A surface made largely of alanine, valine and glycine gives a binder little to hold. Small nonpolar side chains offer shallow packing, hydrogen bonds must often be made to the backbone, and nearby charges have to be accommodated. That is the problem posed by this mostly helical site on YloU, an alkaline shock family protein from Pseudonocardia.

Target sequence: MPDVPDRAADVAAAVLAHPDIARLDGGPFGTVASYRPGRRRLLGVRIGAGDEPVELAVVVRLGTPLPQLAEELGAVVRGVLGPVPVEVTFSDVVSAPGPAAARPGGDRPDP

Starting nanobody (VHH): QVQLQESGGGLVQPGGSLRLSCAASGDVSNIYLVGWYRQSPGKQRELVATINRYGDKGHVYSVKGRFTISRENAKNAWYLQMNSLKPEDTGVYYCHAVDELGATSWGQGTQVTVSS

This is the structural model for those sequences.
């Protein structure tokens, strides 16, 4: 049996490492998620069966044009999983933290 | 902690080739994913290609077929072979490493200039 949920965590970490990504989320309906045995639900990454696209749902920082960022995230996913189609949902766009707004607890995405 | 050093940049004519190198030192055993990013004048830094520790690769469409990311396991080194270079490829190229916990490291960059 393929270990799809473990690969989802690898994808999530790689996506979160991209400097334009603020956090992952479950998409507009909470459906972009992976369920891993014995672990909490992983939001923002769904690896489908067979040749189905990998789905991402992300909150991004203002800056990079979204079509370009979708292409970049596709390359990130394929750098983790190999050749697969990728679909990206951009759930929100946030600003970079300002000096006064950067105080603790306000800018950290969920684990 | 991982330290990254890029090399191999330079001035090249359109249609030429360069090979960028990224060498890692420090706690390199945790490196999970390496990527090359570039920043062209007046633009934001953009991803070019990624490779994981198993050799799976991703390239953005603008470089697919022209650039190839690769790794050399024995040396903790990664490469970007750049062929058929175009003026729009001009920029500072950065190596980016991601460890198994999601922590990241950046190199200082190497300049690539493609000029007619």
């Amino acid at each position: 049996m393929p270990d799809v949920p473990d690969r989802a965590a690898d994808v999530a970490a790689a996506v979160l490492a991209h400097p334009d990504i603020a956090r992952l989320d479950g998409g507009p309906f909470g459906t972009v998620a992976s369920y891993r045995p014995g672990r909490r639900r992983l939001l923002g990454v769904r690896i489908g069966a067979g040749d189905e696209p990998v789905e991402l749902a992300v909150v991004v920082r203002l800056g990079t044009p979204l079509p370009q960022l979708a292409e970049e995230l596709g390359a990130v996913v394929r750098g983790v999983l190999g050749p697969v189609p990728v679909e990206v949902t951009f759930s929100d766009v946030v600003s970079a933290p300002g000096p006064a707004a950067a105080r603790p607890g306000g800018d950290r995405p969920d684990p | 902690q991982v330290q990254l050093q890029e090399s191999g940049g330079g001035l090249v004519q359109p249609g030429g080739s360069l090979r960028l190198s990224c060498a890692a030192s420090g706690d390199v055993s945790n490196i999970y994913l390496v990527g090359w990013y570039r920043q062209s004048p007046g633009k934001q830094r953009e991803l070019v290609a990624t490779i994981n520790r198993y050799g799976d690769k991703g390239h953005v469409y603008s470089v697919k077929g022209r650039f190839t990311i690769s790794r050399e396991n024995a040396k903790n080194a990664w490469y970007l072979q750049m062929n058929s270079l175009k003026p729009e490829d001009t920029g500072v190229y950065y190596c980016h490493a991601v460890d198994e916990l999601g922590a990241t490291s950046w190199g200082q960059g190497t300049q690539v200039t493609v000029s007619s």

All structures and changes in binding described here come from computation, and none has been checked by experiment. Residues are numbered sequentially along each chain, without an antibody numbering scheme. Each variant is built on, and compared with, the best design so far, called the incumbent.

At the outset, the binder's CDR1 lies against target Asp10, Ala14, Gly79 and Val80, its CDR2 follows the stretch from Ala75 to Gly82, and its CDR3 covers Ala17. Framework residues extend the interface to either side.

## Variant 1: Asp99Arg

Binder Asp99, in CDR3, has no steady contact with the target. Does Asp99Arg raise binding?

It is predicted to, and Arg99 is carried forward. The arginine makes no steady contact either, and binder Asp56 loses its packing on target Leu81, so contacts do not explain the gain. Reversing the charge may suit the site's acidic residues at a distance.

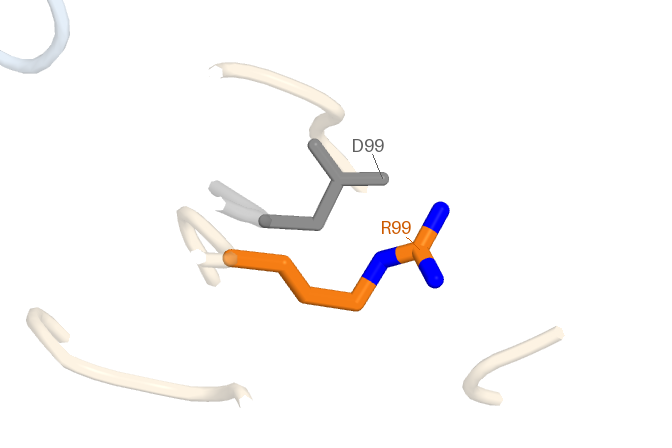
Asp99Arg, with no target residue near enough to draw; close-ups show old side chains in gray, new ones in orange and target residues in blue. Throughout, dashed lines are the polar contacts of just the one model drawn; the text counts only contacts that most of the models share.

## Variant 2: Gly58Asp

Gly58, in the binder's CDR2, only grazes target Ala75, Arg78 and Gly79. Is the Gly58Asp variant a tighter or a looser binder than the incumbent?

Looser, by prediction. Asp58 packs on target Ala75 and Arg78 and forms a salt bridge with the latter, yet the design suffers. Glycine may permit a backbone shape or close approach worth more than these contacts.

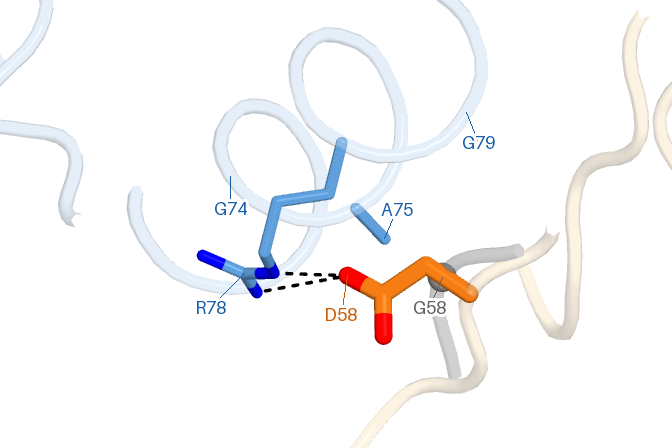
Gly58Asp beside target Gly74, Ala75, Arg78 and Gly79.

## Variant 3: Thr50Asn + Gly58Lys

Binder Thr50, in CDR2, hydrogen-bonds to the backbone of target Ala75 and packs on Val76, while Gly58 skims the same helix. Does Thr50Asn + Gly58Lys reduce binding?

Yes, the predicted loss is large, and no reliable bound arrangement emerges. Asparagine lacks threonine's methyl group, and lysine adds bulk and positive charge near target Arg78. Either or both could be responsible.

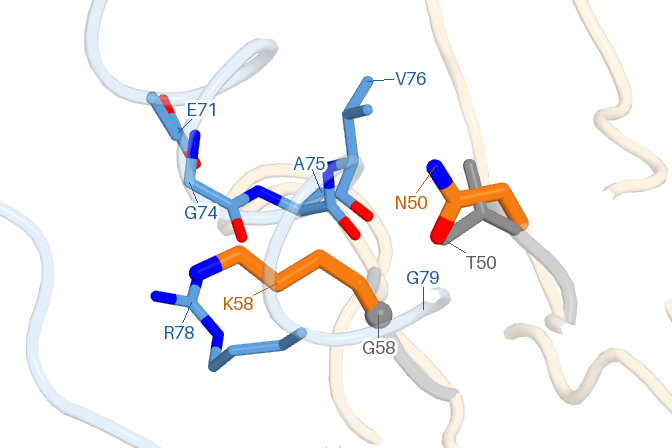
Thr50Asn + Gly58Lys, overlaid on the earlier design's pose, near target Glu71, Ala75, Val76, Arg78 and Gly79.

## Variant 4: Asp56Asn

The binder's Asp56, in CDR2, rests against target Gly82. Would Asp56Asn make it bind more tightly or more loosely?

More tightly, the model suggests, and Asn56 joins the incumbent. It packs along target Gly79, Val80, Leu81 and Gly82 and hydrogen-bonds to the Val80 backbone. A helix end exposes carbonyl oxygens, which probably favor a neutral amide that can donate a hydrogen bond over a negative carboxylate.

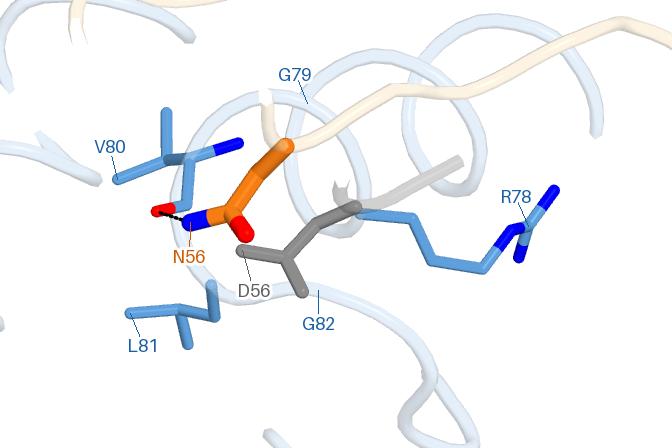
Asp56Asn with target residues Arg78 through Gly82.

## Variant 5: Tyr32Phe + Asn52Phe

Binder Tyr32, in CDR1, packs on target Asp10 and Val80. Binder Asn52, in CDR2, packs on Gly79, makes a backbone-to-backbone hydrogen bond with it, and also bonds to the backbone of Gly79 and Val80. In which direction does Tyr32Phe + Asn52Phe shift affinity?

Steeply downward, in the computation. The binder moves: Phe52 takes over target Asp10 and Val80, and Phe32 lies on Ala13. Position 52 loses its hydrogen bonds, binder Thr50 loses both contacts, and Leu33 leaves target Gly79. A ring at 52 may pry CDR2 away, though the two substitutions cannot be separated here.

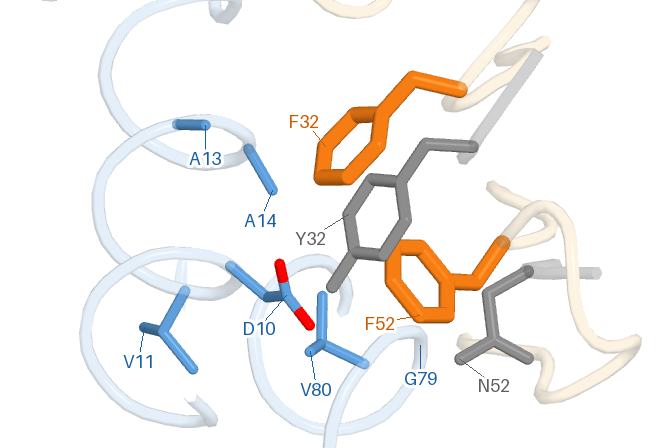
Tyr32Phe + Asn52Phe among target Asp10, Ala13, Ala14, Gly79 and Val80.

## Variant 6: Thr104His

Thr104, in the binder's CDR3, sits on target Ala17. How does Thr104His affect the bound state?

Its predicted stability is about the same, so Thr104 stays. Histidine covers the same alanine. Binder Tyr32 gains a hydrogen bond to the target Ala14 backbone, while Asn52 loses its backbone-to-backbone bond and Asn56 its packing on target Val80. These changes may roughly cancel.

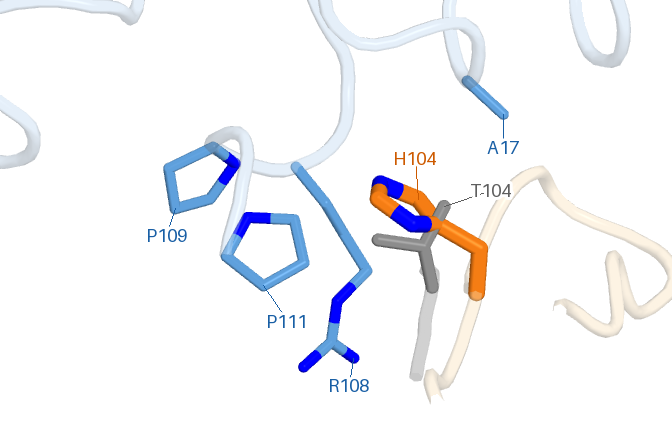
Thr104His with target Ala17, Arg108, Pro109 and Pro111.

## Variant 7: Tyr32Phe + Gly58Tyr

Binder Tyr32 lies on target Asp10 and Val80, and Gly58 just brushes Ala75, Arg78 and Gly79. Does Tyr32Phe + Gly58Tyr raise binding?

It does not; predicted binding falls sharply, with no dependable pose. Crowding at 58 would fit the earlier results there, but Phe32 has also appeared in another poor pair and may share the blame.

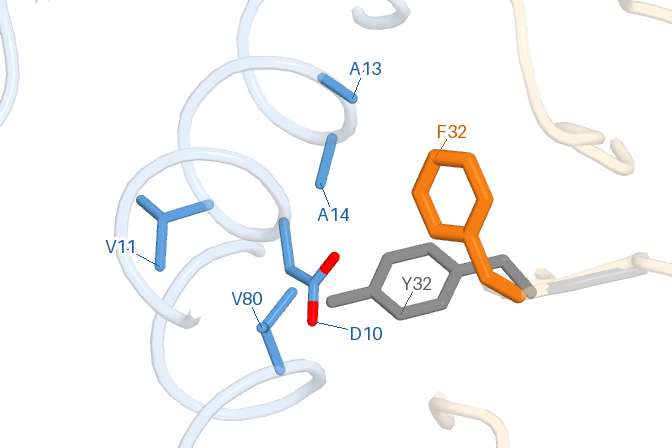
Tyr32Phe, overlaid on the earlier design's pose, near target Asp10, Ala13, Ala14 and Val80.

## Variant 8: Leu33Asp

Leu33, in the binder's CDR1, packs on target Ala14 and Gly79. Is Leu33Asp tighter or looser than the incumbent?

It is predicted to be far looser, and the model cannot place it with confidence. Leucine spans a nonpolar patch between two helices, where a carboxylate would probably lose its water without finding a partner.

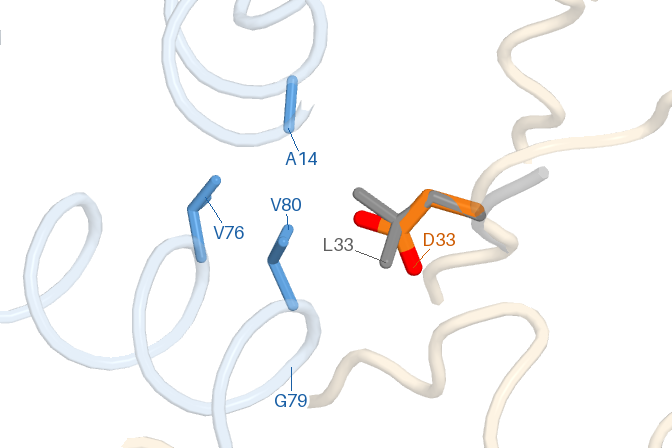
Leu33Asp, overlaid on the earlier design's pose, with target Ala14, Val76, Gly79 and Val80.

## Variant 9: Asn52His

Binder Asn52 nestles against target Gly79 and hydrogen-bonds to the backbone there and at Val80. Does Asn52His reduce binding?

Yes, according to the prediction. His52 keeps the backbone-to-backbone bond and packs on target Val80, but the side-chain bonds vanish. Binder Tyr32 and His59 gain bonds to target Ala14 and Arg78, respectively, while Thr50 loses its bond to Ala75, Leu33 leaves Gly79 and Gln44 leaves Gly63. As with phenylalanine, a ring seems too bulky here.

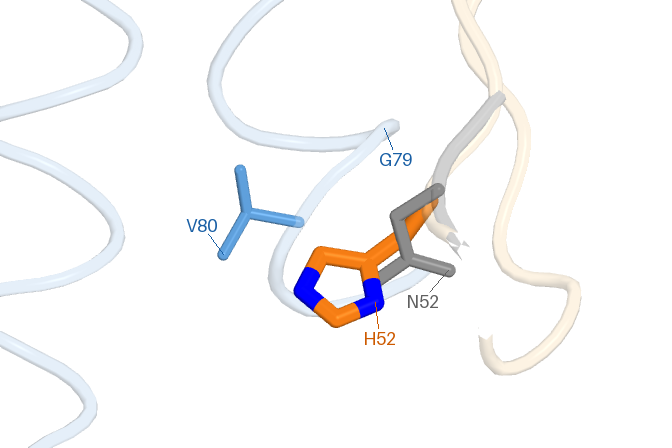
Asn52His beside target Gly79 and Val80.

## Variant 10: Thr50Asp

The binder's Thr50 touches target Val76 and bonds to the Ala75 backbone. Would Thr50Asp bind more tightly or more loosely?

Much more loosely, the computation indicates, and no convincing complex forms. Aspartate cannot donate a hydrogen bond, and it probably forces a charge against the nonpolar face of the helix.

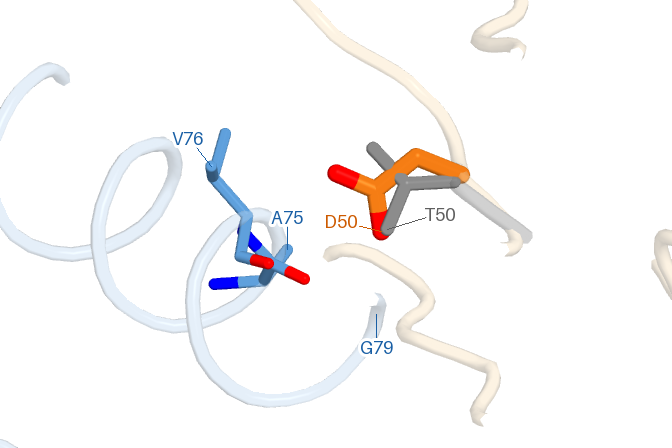
Thr50Asp, overlaid on the earlier design's pose, with target Ala75, Val76 and Gly79.

## Variant 11: Leu33Arg

Binder Leu33 bridges target Ala14 and Gly79. Which way does Leu33Arg move affinity?

Predicted affinity drops a long way, and the pose becomes uncertain. With both charges faring badly, the likely requirement at 33 is a nonpolar side chain of moderate size.

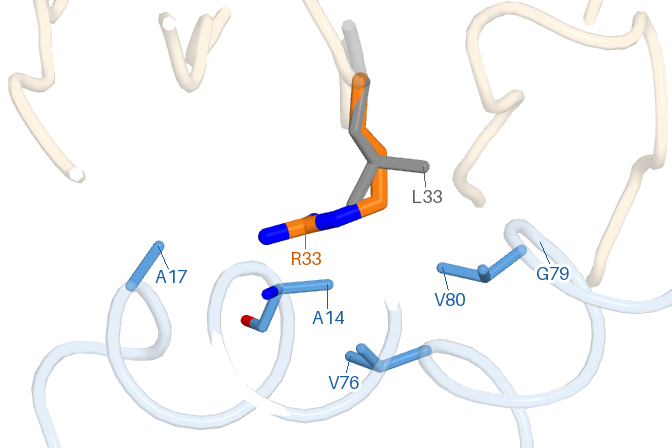
Leu33Arg, overlaid on the earlier design's pose, with target Ala14, Ala17, Val76, Gly79 and Val80.

## Variant 12: Lys57Pro

Lys57, in the binder's CDR2, makes only glancing contact with target Arg78 and Gly79. What does Lys57Pro do to the bound state?

It strongly destabilises the modelled complex. Proline touches the target just as lightly, but binder Leu33 and Asn56 both lose target Gly79, and Asn56 loses its bond to Val80. Proline restricts the backbone and removes an amide hydrogen, which may distort the loop.

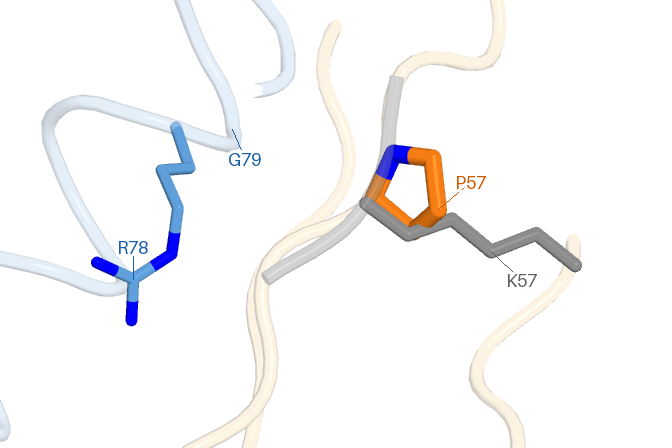
Lys57Pro near target Arg78 and Gly79.

## Variant 13: Thr50Val

Binder Thr50 offers a hydrogen bond to target Ala75 and packing to Val76. Does Thr50Val raise binding?

No, predicted binding is flat, and Thr50 is retained. Valine keeps the Val76 contact without the hydrogen bond. Binder Leu33 slips off target Gly79, Asn52 loses its backbone-to-backbone bond, and Asn56 stops packing on Val80. Since valine resembles threonine in shape, whereas asparagine and aspartate do not, compact branching seems to matter more than the hydroxyl.

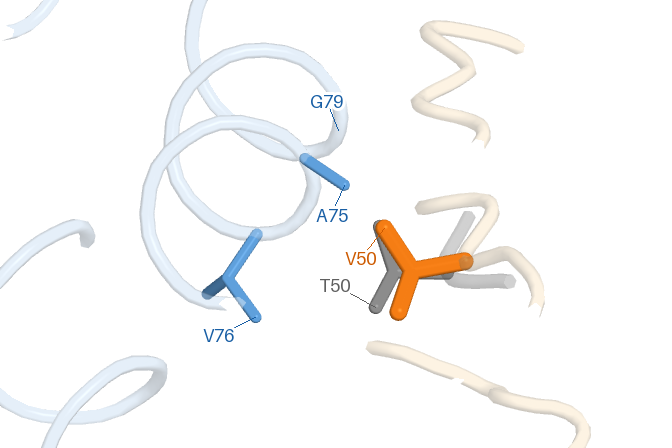
Thr50Val against target Ala75, Val76 and Gly79.

## Variant 14: Ile51Phe + Arg99Tyr

Binder Ile51, in CDR2, scarcely reaches target Gly79, and Arg99 has no lasting contact. Is Ile51Phe + Arg99Tyr tighter or looser than the incumbent?

Far looser, as computed. Neither new residue holds a target contact, and binder Asn52 loses its backbone-to-backbone bond with target Gly79. Phe51 may disturb the loop's support, or the charge at 99 may be missed; the pair leaves this unresolved.

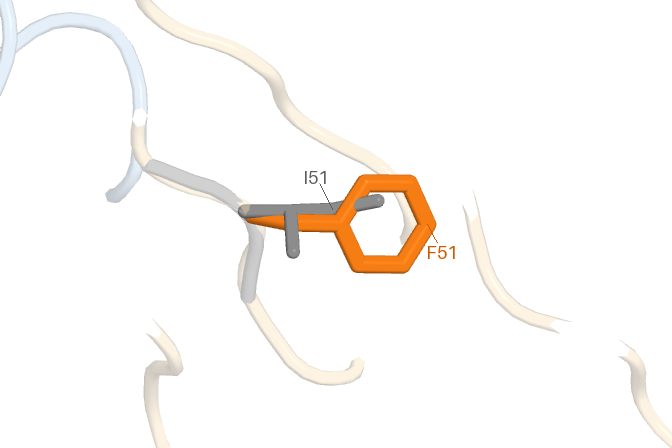
Ile51Phe, with no target residue near enough to draw.

## Variant 15: Tyr32Ile + Asn52Gly

Binder Tyr32 covers target Asp10 and Val80, while Asn52 packs on Gly79 and hydrogen-bonds to the backbone of Gly79 and Val80. Does Tyr32Ile + Asn52Gly reduce binding?

No, predicted binding increases, and both substitutions enter the incumbent. The pose shifts, with Ile32 on target Asp10 and Gly52 keeping only the backbone-to-backbone bond to Gly79. Binder Leu33 gains target Val76, Thr50 moves its packing from Val76 to Ala75, and Asn56 lets go of Val80. Less bulk may let the loops settle better against the helix, although neither substitution can be credited alone.

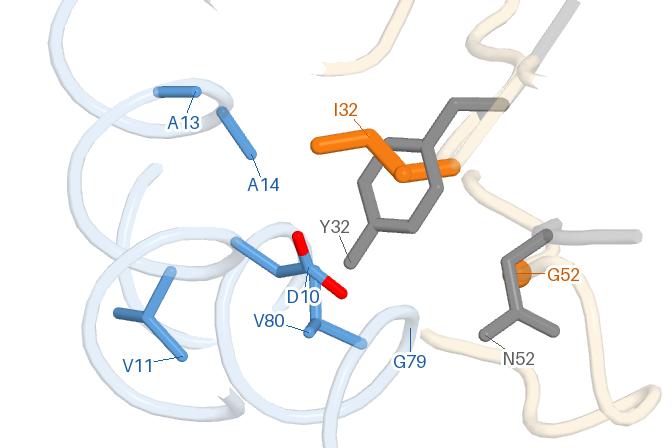
Tyr32Ile + Asn52Gly among target Asp10, Ala13, Ala14, Gly79 and Val80.

## Variant 16: Glu100Asn

Glu100, in the binder's CDR3, lies just within reach of target Asp10. Would Glu100Asn bind more tightly or more loosely?

Neither; it is expected to bind about as well, and Glu100 remains. Asparagine only brushes target Asp10 and Ala13. The two acids are probably too loosely associated for removing one to matter.

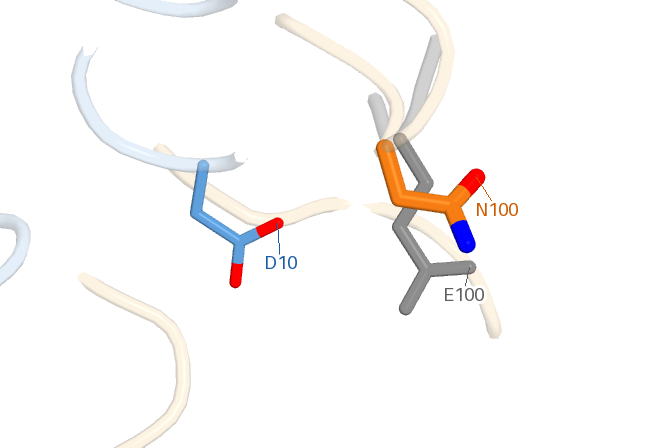
Glu100Asn near target Asp10.

## Variant 17: Ile32Asn + Val98Met

Binder Ile32 packs on target Asp10, and Val98, in CDR3, on Ala17. In which direction does Ile32Asn + Val98Met shift affinity?

Predicted affinity hardly moves, so the incumbent stands. Asn32 has no steady contact, while Met98 stretches across target Ala13, Ala14 and Ala17. Binder Thr50 regains target Val76 as Leu33 loses it. Extra packing at 98 may offset the loss at 32, or both may matter little.

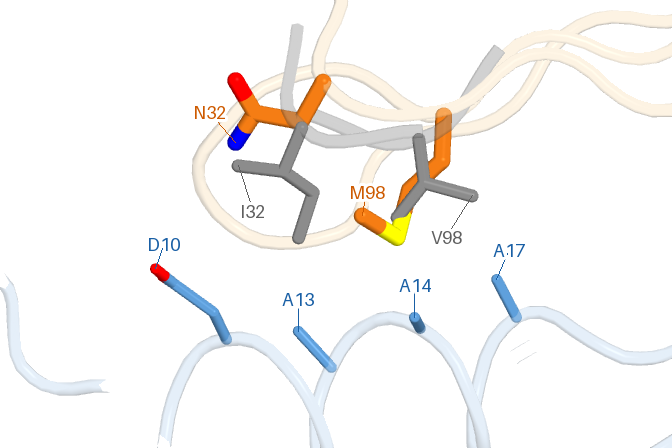
Ile32Asn + Val98Met with target Asp10, Ala13, Ala14 and Ala17.

## Variant 18: Glu100Lys

Binder Glu100 has only marginal contact with target Asp10. How does Glu100Lys affect the bound state?

The modelled complex is about as stable as before, and the substitution is not kept. Lysine also just grazes target Asp10, forming no salt bridge. Negative, neutral and positive residues perform alike here, suggesting a position that mostly faces water.

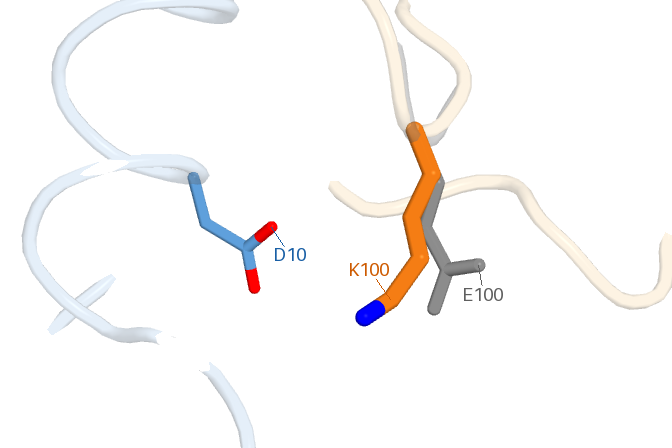
Glu100Lys near target Asp10.

## The resulting design

The best design is variant 15, carrying Tyr32Ile + Asn52Gly + Asp56Asn + Asp99Arg. It is predicted to bind far better than the starting nanobody, with a confidently modelled interface that includes a salt bridge from binder Arg53 to target Asp10.

Final sequence: QVQLQESGGGLVQPGGSLRLSCAASGDVSNIILVGWYRQSPGKQRELVATIGRYGNKGHVYSVKGRFTISRENAKNAWYLQMNSLKPEDTGVYYCHAVRELGATSWGQGTQVTVSS

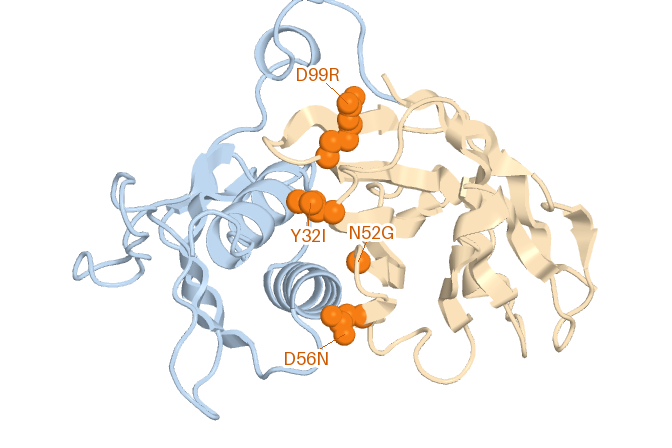
The whole final complex, with the target in pale blue, the binder in pale orange and side chains that differ from the start as orange spheres.

## What the target asks of a binder

The predictions favor a close, uncharged fit around target Ala75, Val76 and Gly79. On the binder, that means nonpolar leucine at 33, compact threonine or valine at 50, neutral asparagine at 56 and glycine at 58. Glycine at 52, paired with isoleucine at 32, does best while preserving the backbone bond to target Gly79.

Binder His96, Val98 and Thr104 cover target Ala17. In the framework, Tyr37 and Trp106 meet target Pro19, Gln44 meets Gly63, and Glu46, Leu47, Val60 and Tyr61 engage the helix bearing Gln68, Glu71 and Glu72. These framework contacts are present at both start and finish, though never tested by substitution.

Away from the core, the predictions prefer arginine to aspartate at binder position 99, are indifferent to charge at 100 and tolerate histidine at 104. They disfavor either charge at 33, aspartate at 50, rings at 52, proline at 57 and added side chains at 58, even one that makes a salt bridge. On this shallow site, fit to the helix appears to count for more than extra contacts.